Scientist: The binder covers a helical surface of the bacterial small ribosomal subunit protein bS20, where hydrophobic patches lie among charged side chains.

The target's sequence is MPQHKSAEKRMRTSAEARIRNRQKRTRCRAAEKKVLSLADKPTAQVELAKVFALLDHMATKGLYHQNTTARIKAKLSRHVGSLQG

The starting minibinder, 75 residues long, is PPSMAELAFRLLIRAIRRLERSDDDRAVIRDIRKEIRAFAERVRRDDISPEERARVRLIIDVLRDILEVFADDDD

Here is the predicted structure of the unmutated complex.
């Protein structure tokens, strides 16, 4: 419950950060799905590099737990490794 | 010698590593954008196949997407 104007500003800024963070998670999940949908190994390798960079960024910012990022990386790496190259 | 597509992929990987190691994302992002512009100019001058040109564009577009996510992190 805001008591002063600075508290109201912090609540508003926090809401904006939640929207930004949701958008980042959405971009990351879209990239994950794209890797899984790709059958062309060289193209999938490029998209995999993007997902790794995004997952590491998200973990550093506290938006994803490190265990979550490790699981996703392992799953996507196995998928790309199985493609005919 | 490596193809332009291979060079673009090396640029992508190198850029990602720099972003992960840096204390100051703004300076690194600015430098990588300069490298992208210089690389794009080299590719424009080279007589490469339309398929290879499309491959380079795909890789560079992926790198640009990454940079936009990192740049949106200014607090």
């Amino acid at each position: 419950m805001p008591q002063h104007k600075s508290a109201e500003k912090r609540m508003r800024t926090s809401a904006e950060a939640r929207i930004r963070n949701r958008q980042k998670r959405t971009r990351c999940r879209a990239a994950e799905k794209k890797v899984l949908s790709l059958a062309d190994k060289p193209t999938a390798q490029v998209e995999l590099a993007k997902v790794f960079a995004l997952l590491d960024h998200m973990a550093t910012k506290g938006l994803y737990h490190q265990n979550t990022t490790a699981r996703i990386k392992a799953k996507l790496s196995r998928h790309v490794g199985s493609l005919q190259g | 010698p490596p193809s332009m597509a291979e060079l673009a992929f090396r640029l992508l990987i190198r850029a990602i590593r720099r972003l992960e190691r840096s204390d100051d994302d703004r300076a690194v992002i600015r430098d990588i954008r300069k490298e992208i512009r210089a690389f794009a100019e080299r590719v424009r001058r080279d007589d490469i196949s339309p398929e290879e040109r499309a491959r380079v564009r795909l890789i560079i577009d992926v790198l640009r997407d990454i940079l936009e996510v990192f740049a949106d992190d200014d607090d």

How do they meet?

Colleague: Every structure and outcome here comes from computation, with no experimental measurement behind it. On the binder's first helix, Phe9 rests on target Val46, and Ile16 on Ala49 and Ala53. Its third helix runs from Arg55, beside target Pro42 and Thr43, to Phe70, against target His57. In the following loop, Asp73 forms salt bridges with target Lys24 and Lys61.

Scientist: With that design as the incumbent, take alanine in place of Phe70. Is predicted binding stronger or weaker?

Colleague: Much weaker. The ring lies against target His57, and the mutant has no reliable bound arrangement. A methyl group is probably too small to replace that packing.

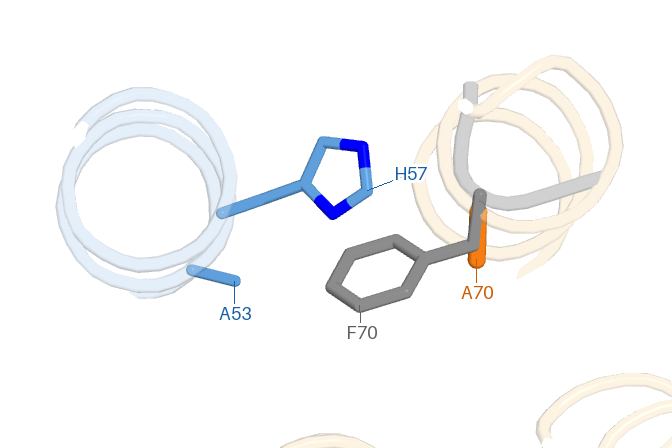
Alanine (orange) in place of Phe70 (gray), overlaid on the incumbent's pose, with target Ala53 and His57 in blue. Dashes in these pictures mark polar contacts in a single prediction; the text counts only contacts that most of the models share.

Scientist: What is the expected affinity change with threonine in place of Arg55 and valine in place of Phe70?

Colleague: A large decrease. Arg55 hydrogen-bonds to target Thr43 and the backbone of Pro42, so these changes disturb both ends of the third helix. The mutant cannot be placed with confidence, and the blame cannot be divided.

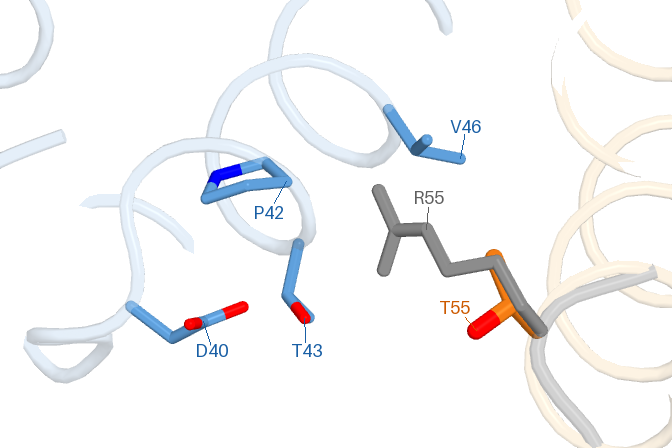
Threonine in place of Arg55, overlaid on the incumbent's pose, with target Asp40, Pro42, Thr43 and Val46.

Scientist: Does tyrosine in place of Phe70 do anything to binding?

Colleague: Yes, it is predicted to strengthen it, and this mutant becomes the incumbent. The ring still meets target His57, and now also presses on Ala53 and hydrogen-bonds to its backbone. Adding a hydroxyl while keeping the ring apparently outweighs the loss of binder Asp73's hydrogen bond to His57.

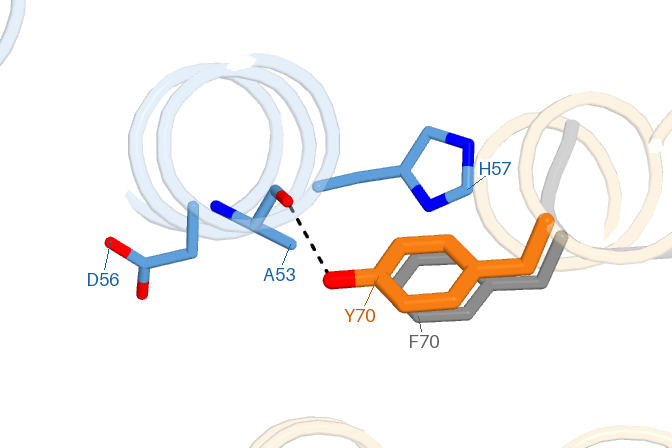
Tyrosine in place of Phe70, with target Ala53, Asp56 and His57.

Scientist: Any binding benefit from histidine in place of Leu58 and phenylalanine in place of Val69?

Colleague: Yes, a predicted benefit, and both third-helix changes join Tyr70 in the incumbent. Leu58 only grazes target Thr43, whereas histidine settles against Thr43, Val46 and Glu47, hydrogen-bonding to that glutamate. Val69 touches target Lys24 and Leu54; phenylalanine also reaches Arg27, His57 and Met58, and its backbone hydrogen-bonds to Lys24. Binder Asp73 regains its bond to His57, while Arg55 lets go of Pro42 and Thr43. Either change, or both, could supply the gain.

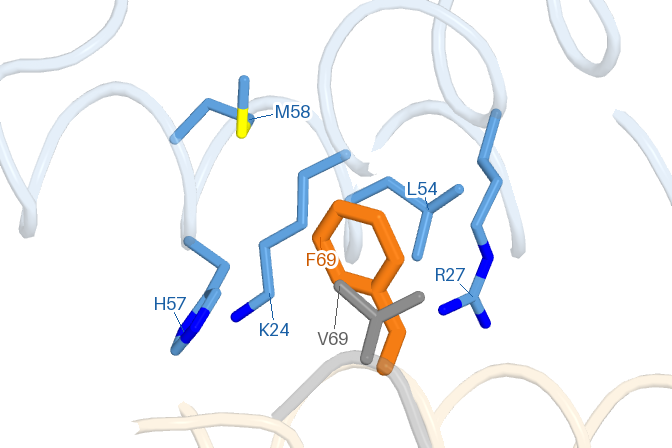
Phenylalanine in place of Val69, with target Lys24, Arg27, Leu54, His57 and Met58.

Scientist: Evaluate the effect on affinity of leucine in place of Val62.

Colleague: Computed affinity decreases, so valine stays. Midway along the third helix, it sits against target Val46 and Lys50. Leucine keeps those and adds Glu47, but binder His58 loses touch with target Thr43. The extra bulk may nudge the helix out of its fit.

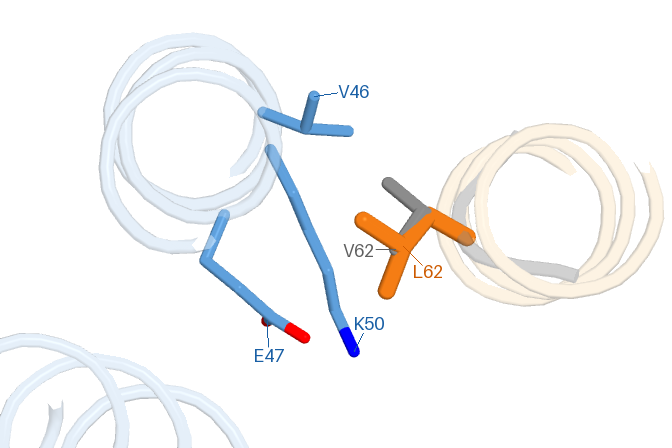
Leucine in place of Val62, with target Val46, Glu47 and Lys50.

Scientist: Pick the word for binding with arginine in place of His58 and leucine in place of Tyr70: stronger or weaker?

Colleague: Weaker, as modelled. Arginine merely brushes target Thr43, giving up histidine's packing and its bond to Glu47. Leucine still meets target His57 but leaves Ala53, and has no hydroxyl to offer that backbone. Both losses plausibly matter.

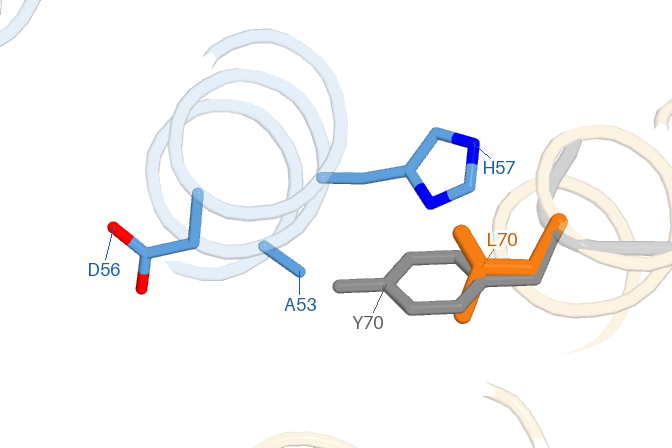
Leucine in place of Tyr70, with target Ala53, Asp56 and His57.

Scientist: What affinity change is expected from leucine in place of Ile13?

Colleague: None to speak of, so the incumbent stands. Either side chain on the first helix hardly reaches target Ala49, which probably leaves little for its shape to influence.

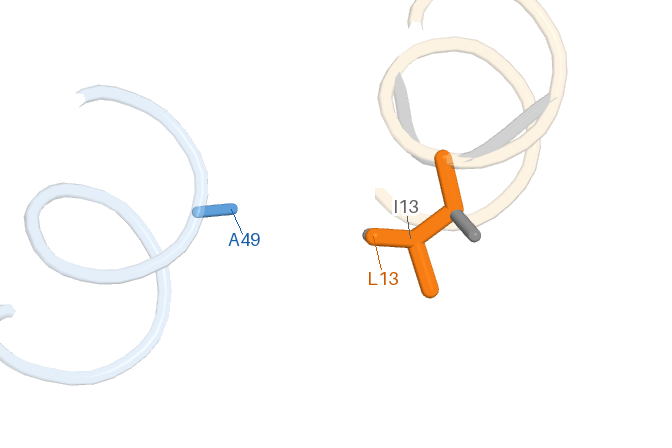
Leucine in place of Ile13, with target Ala49.

Scientist: Do tyrosine in place of Phe9 and phenylalanine in place of Val62 affect binding at all?

Colleague: Yes, they are predicted to weaken it greatly. Both original residues lean on target Val46, and the mutant finds no convincing pose. Crowding at binder position 62 would agree with the leucine result, though the new hydroxyl at position 9 could contribute.

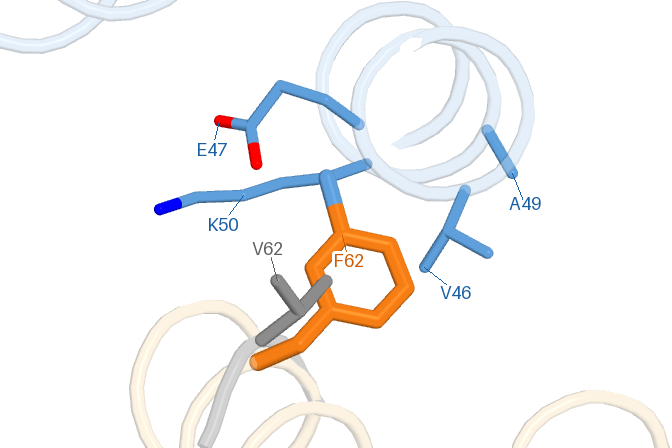
Phenylalanine in place of Val62, with target Val46, Glu47, Ala49 and Lys50.

Scientist: Any benefit from leucine in place of Asp73?

Colleague: No predicted benefit and no harm, so aspartate stays. The loop trades salt bridges to target Lys24 and Lys61, and the hydrogen bond to His57, for packing on Arg20 and Lys24. Exposed salt bridges compete with water, which may make this an even exchange.

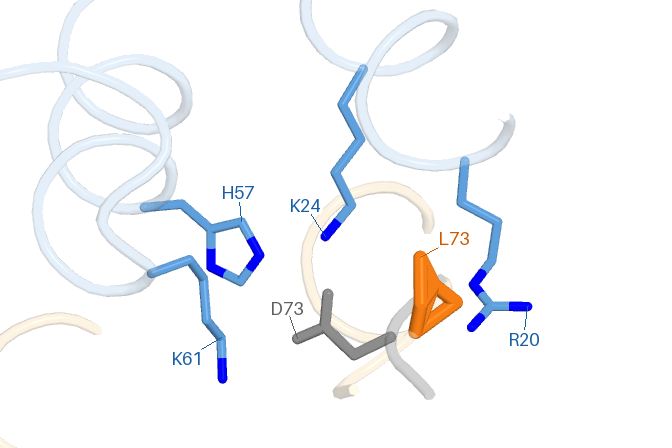
Leucine in place of Asp73, with target Arg20, Lys24, His57 and Lys61.

Scientist: Evaluate glutamine in place of Phe69.

Colleague: Predicted affinity decreases. Glutamine retains target Lys24 and Leu54 but misses Arg27, His57 and Met58. Binder Glu68 also loses its salt bridge to Arg27, and Tyr70 its packing on Ala53. A flexible polar chain seems a poor substitute for a broad ring on this patch.

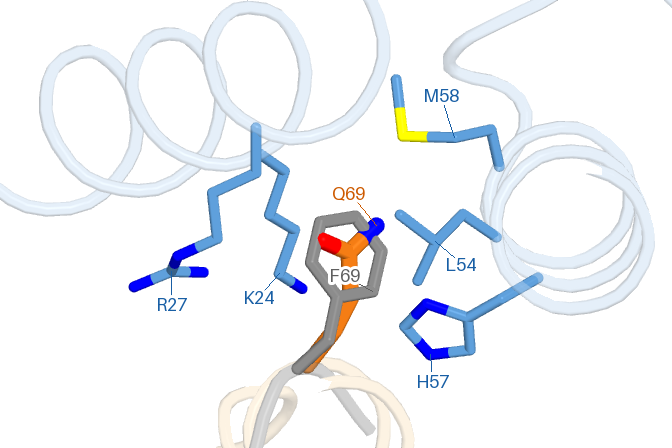
Glutamine in place of Phe69, with target Lys24, Arg27, Leu54, His57 and Met58.

Scientist: Stronger or weaker with lysine in place of Ile66 and asparagine in place of Tyr70?

Colleague: Far weaker in the prediction, with no trustworthy pose to inspect. Ile66 lies against target Lys50 and Ala53, so lysine might bring like charges together, while asparagine removes the ring facing Ala53 and His57. Their separate costs are unknown.

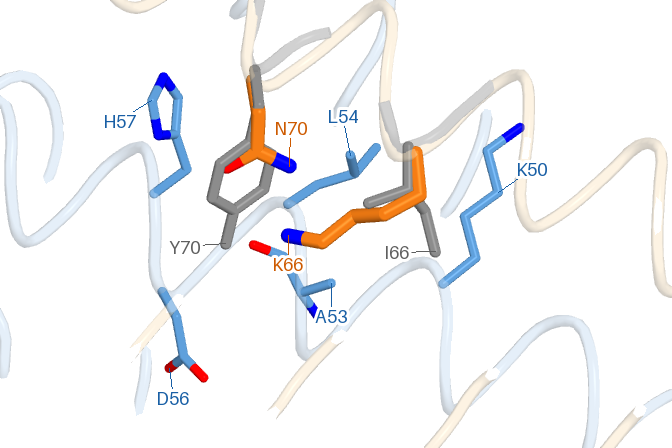
Lysine in place of Ile66 and asparagine in place of Tyr70, overlaid on the incumbent's pose, with target Lys50, Ala53 and His57.

Scientist: What should happen to affinity with valine in place of Ile16 and isoleucine in place of Phe69?

Colleague: A decrease is expected. Valine keeps target Ala53 but loses Ala49. Isoleucine holds target Arg27 and Leu54 while giving up Lys24, His57 and Met58. New packing, of binder Phe9 on target Gln45 and binder Leu12 on Val46 and Ala49, apparently falls short of compensating. This mutant alone cannot separate the changes.

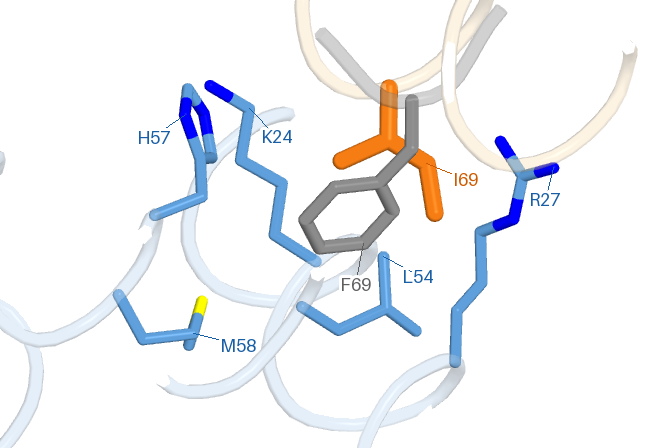
Isoleucine in place of Phe69, with target Lys24, Arg27, Leu54, His57 and Met58.

Scientist: Does glutamate in place of Asp25 do anything to binding?

Colleague: Not really; it is predicted to be neutral and is not kept. From the binder's second helix, either acid only skims target His57, so the extra length finds no new partner.

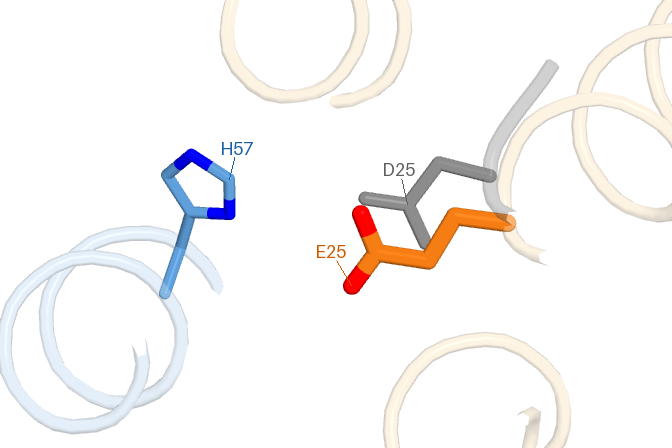
Glutamate in place of Asp25, with target His57.

Scientist: Any binding benefit from threonine in place of Ile59?

Colleague: Neither benefit nor harm is predicted, and isoleucine stays. The smaller, more polar residue on the third helix nearly loses target Val46. Meanwhile binder Arg55 gains a salt bridge to target Asp40, packing on Pro42 and a hydrogen bond to Thr43, which may offset the loss.

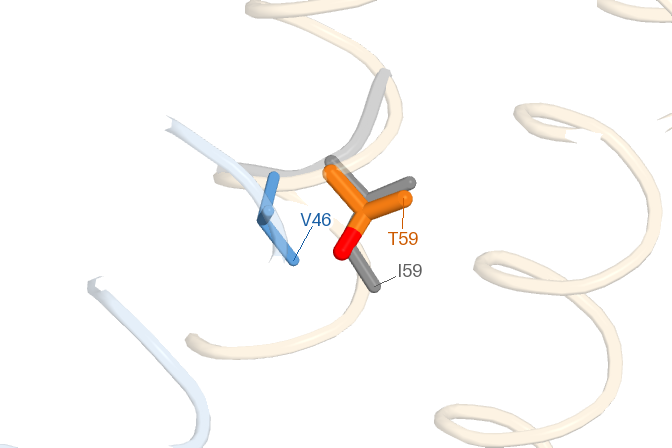
Threonine in place of Ile59, with target Val46.

Scientist: Evaluate tryptophan in place of Phe9 together with tyrosine in place of Phe69.

Colleague: There is no discernible effect on computed affinity, so neither is carried forward. Tryptophan spreads from target Val46 onto Gln45 and Ala49. Tyrosine preserves phenylalanine's contacts and adds a hydrogen bond to the backbone of target Lys24. The contacts don't explain why these additions bring no gain.

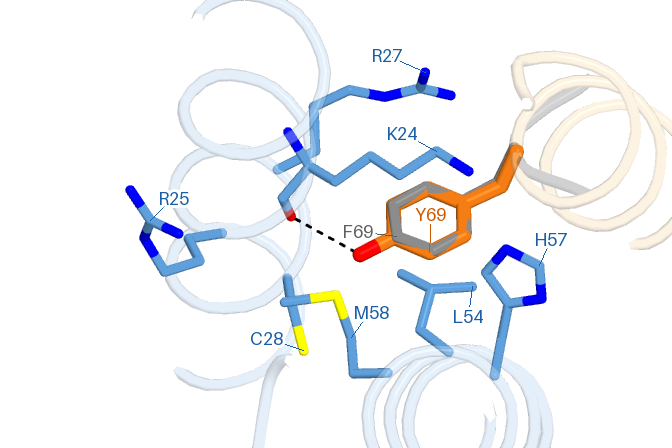
Tyrosine in place of Phe69, with target Lys24, Arg27, Leu54, His57 and Met58.

Scientist: Stronger or weaker with serine in place of Asp72 and phenylalanine in place of Asp74?

Colleague: Neither; predicted binding is about equal, and the incumbent remains. In the binder's loop, Asp72 rests on target Arg20 and Lys24, which serine scarcely reaches. Asp74 forms a salt bridge with Arg20, whereas phenylalanine finds no lasting partner. Binder Phe69 also loses its backbone bond to Lys24, and Tyr70 its packing on Ala53. Why so much is tolerated is unclear, though the loop may contribute little.

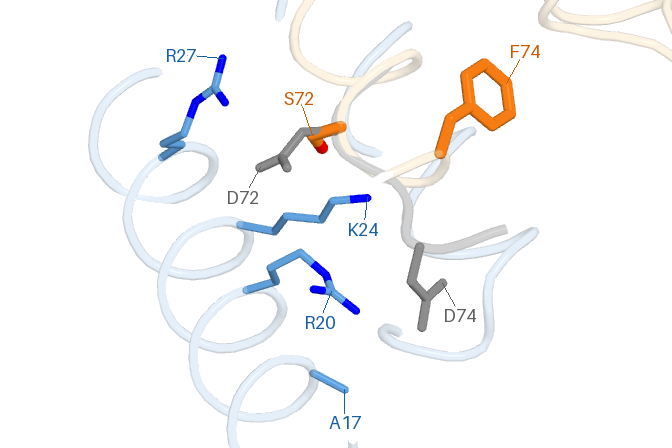
Serine in place of Asp72 and phenylalanine in place of Asp74, with target Ala17, Arg20, Lys24 and Arg27.

Scientist: What is the expected affinity change for valine in place of Ile16 alone?

Colleague: Essentially none, so isoleucine is retained. Valine again keeps target Ala53 and loses Ala49, which binder Leu12 now covers. This suggests that when it is paired with isoleucine in place of Phe69, the missing ring causes most of the decline.

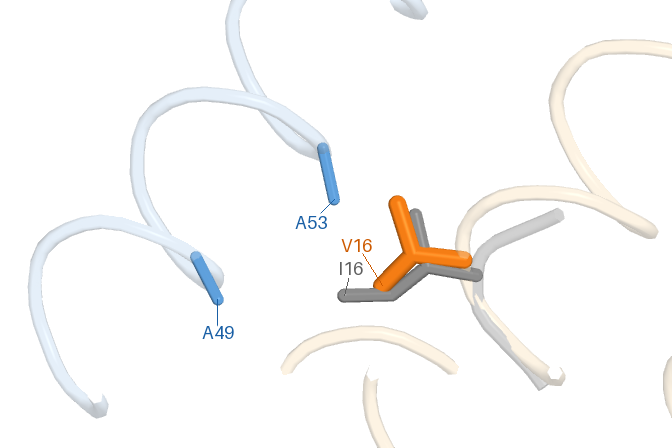
Valine in place of Ile16, with target Ala49 and Ala53.

Scientist: Do aspartate in place of Phe69 and serine in place of Tyr70 do anything to binding?

Colleague: Yes, they sharply weaken predicted binding, and no dependable pose emerges. The rings cover target Ala53, Leu54, His57 and Met58. Short polar side chains probably leave that surface bare, and burying aspartate's charge would be costly.

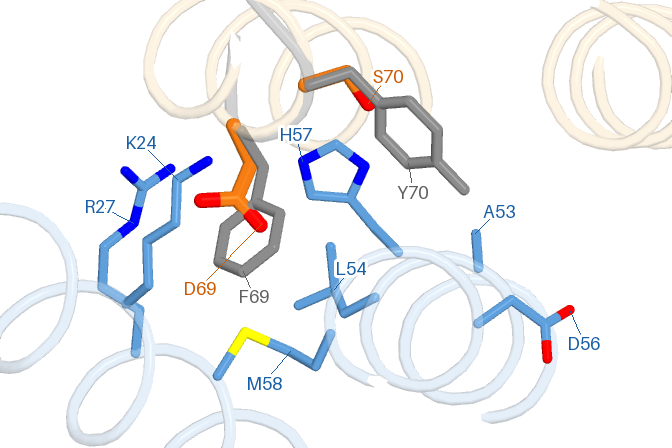
Aspartate in place of Phe69 and serine in place of Tyr70, overlaid on the incumbent's pose, with target Ala53, Leu54, His57 and Met58.

Scientist: Which design is best overall?

Colleague: The one with histidine in place of Leu58, phenylalanine in place of Val69 and tyrosine in place of Phe70. It is predicted to bind far better than the start, with a confidently modelled interface.

Its sequence is PPSMAELAFRLLIRAIRRLERSDDDRAVIRDIRKEIRAFAERVRRDDISPEERARVRHIIDVLRDILEFYADDDD

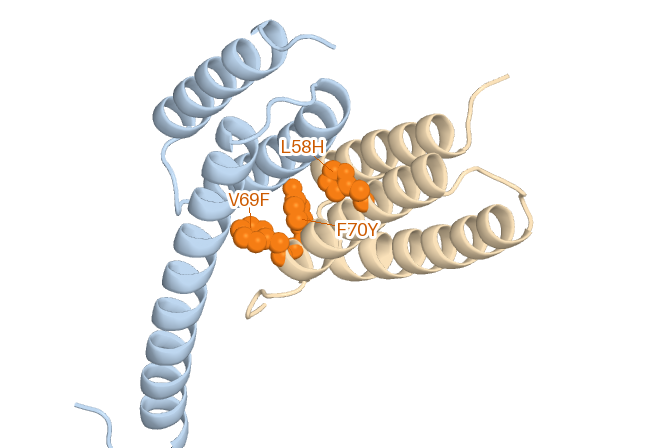
The final complex, with the target pale blue, the binder pale orange and side chains that differ from the start as orange spheres.

Scientist: What does this target want from a binder?

Colleague: The predictions favor neighbouring aromatic rings on the third helix. Binder position 69 suits phenylalanine, and apparently tyrosine, spread over target Leu54, His57, Met58 and the long side chains of Lys24 and Arg27. Position 70 does best with tyrosine, which covers His57 and bonds to the backbone of Ala53.

Further along the interface, they favor a compact valine at binder position 62, against target Val46 and Lys50. Histidine at 58, bonding to target Glu47, and hydrophobic isoleucine at 66 also belong to the best design, though neither is varied alone. The binder's loop aspartates are more forgiving, and positions 13, 16, 25 and 59 accept modest changes. What the predictions advise against is extra bulk at 62, possibly a positive charge at 66, and above all losing the ring at 69 or 70.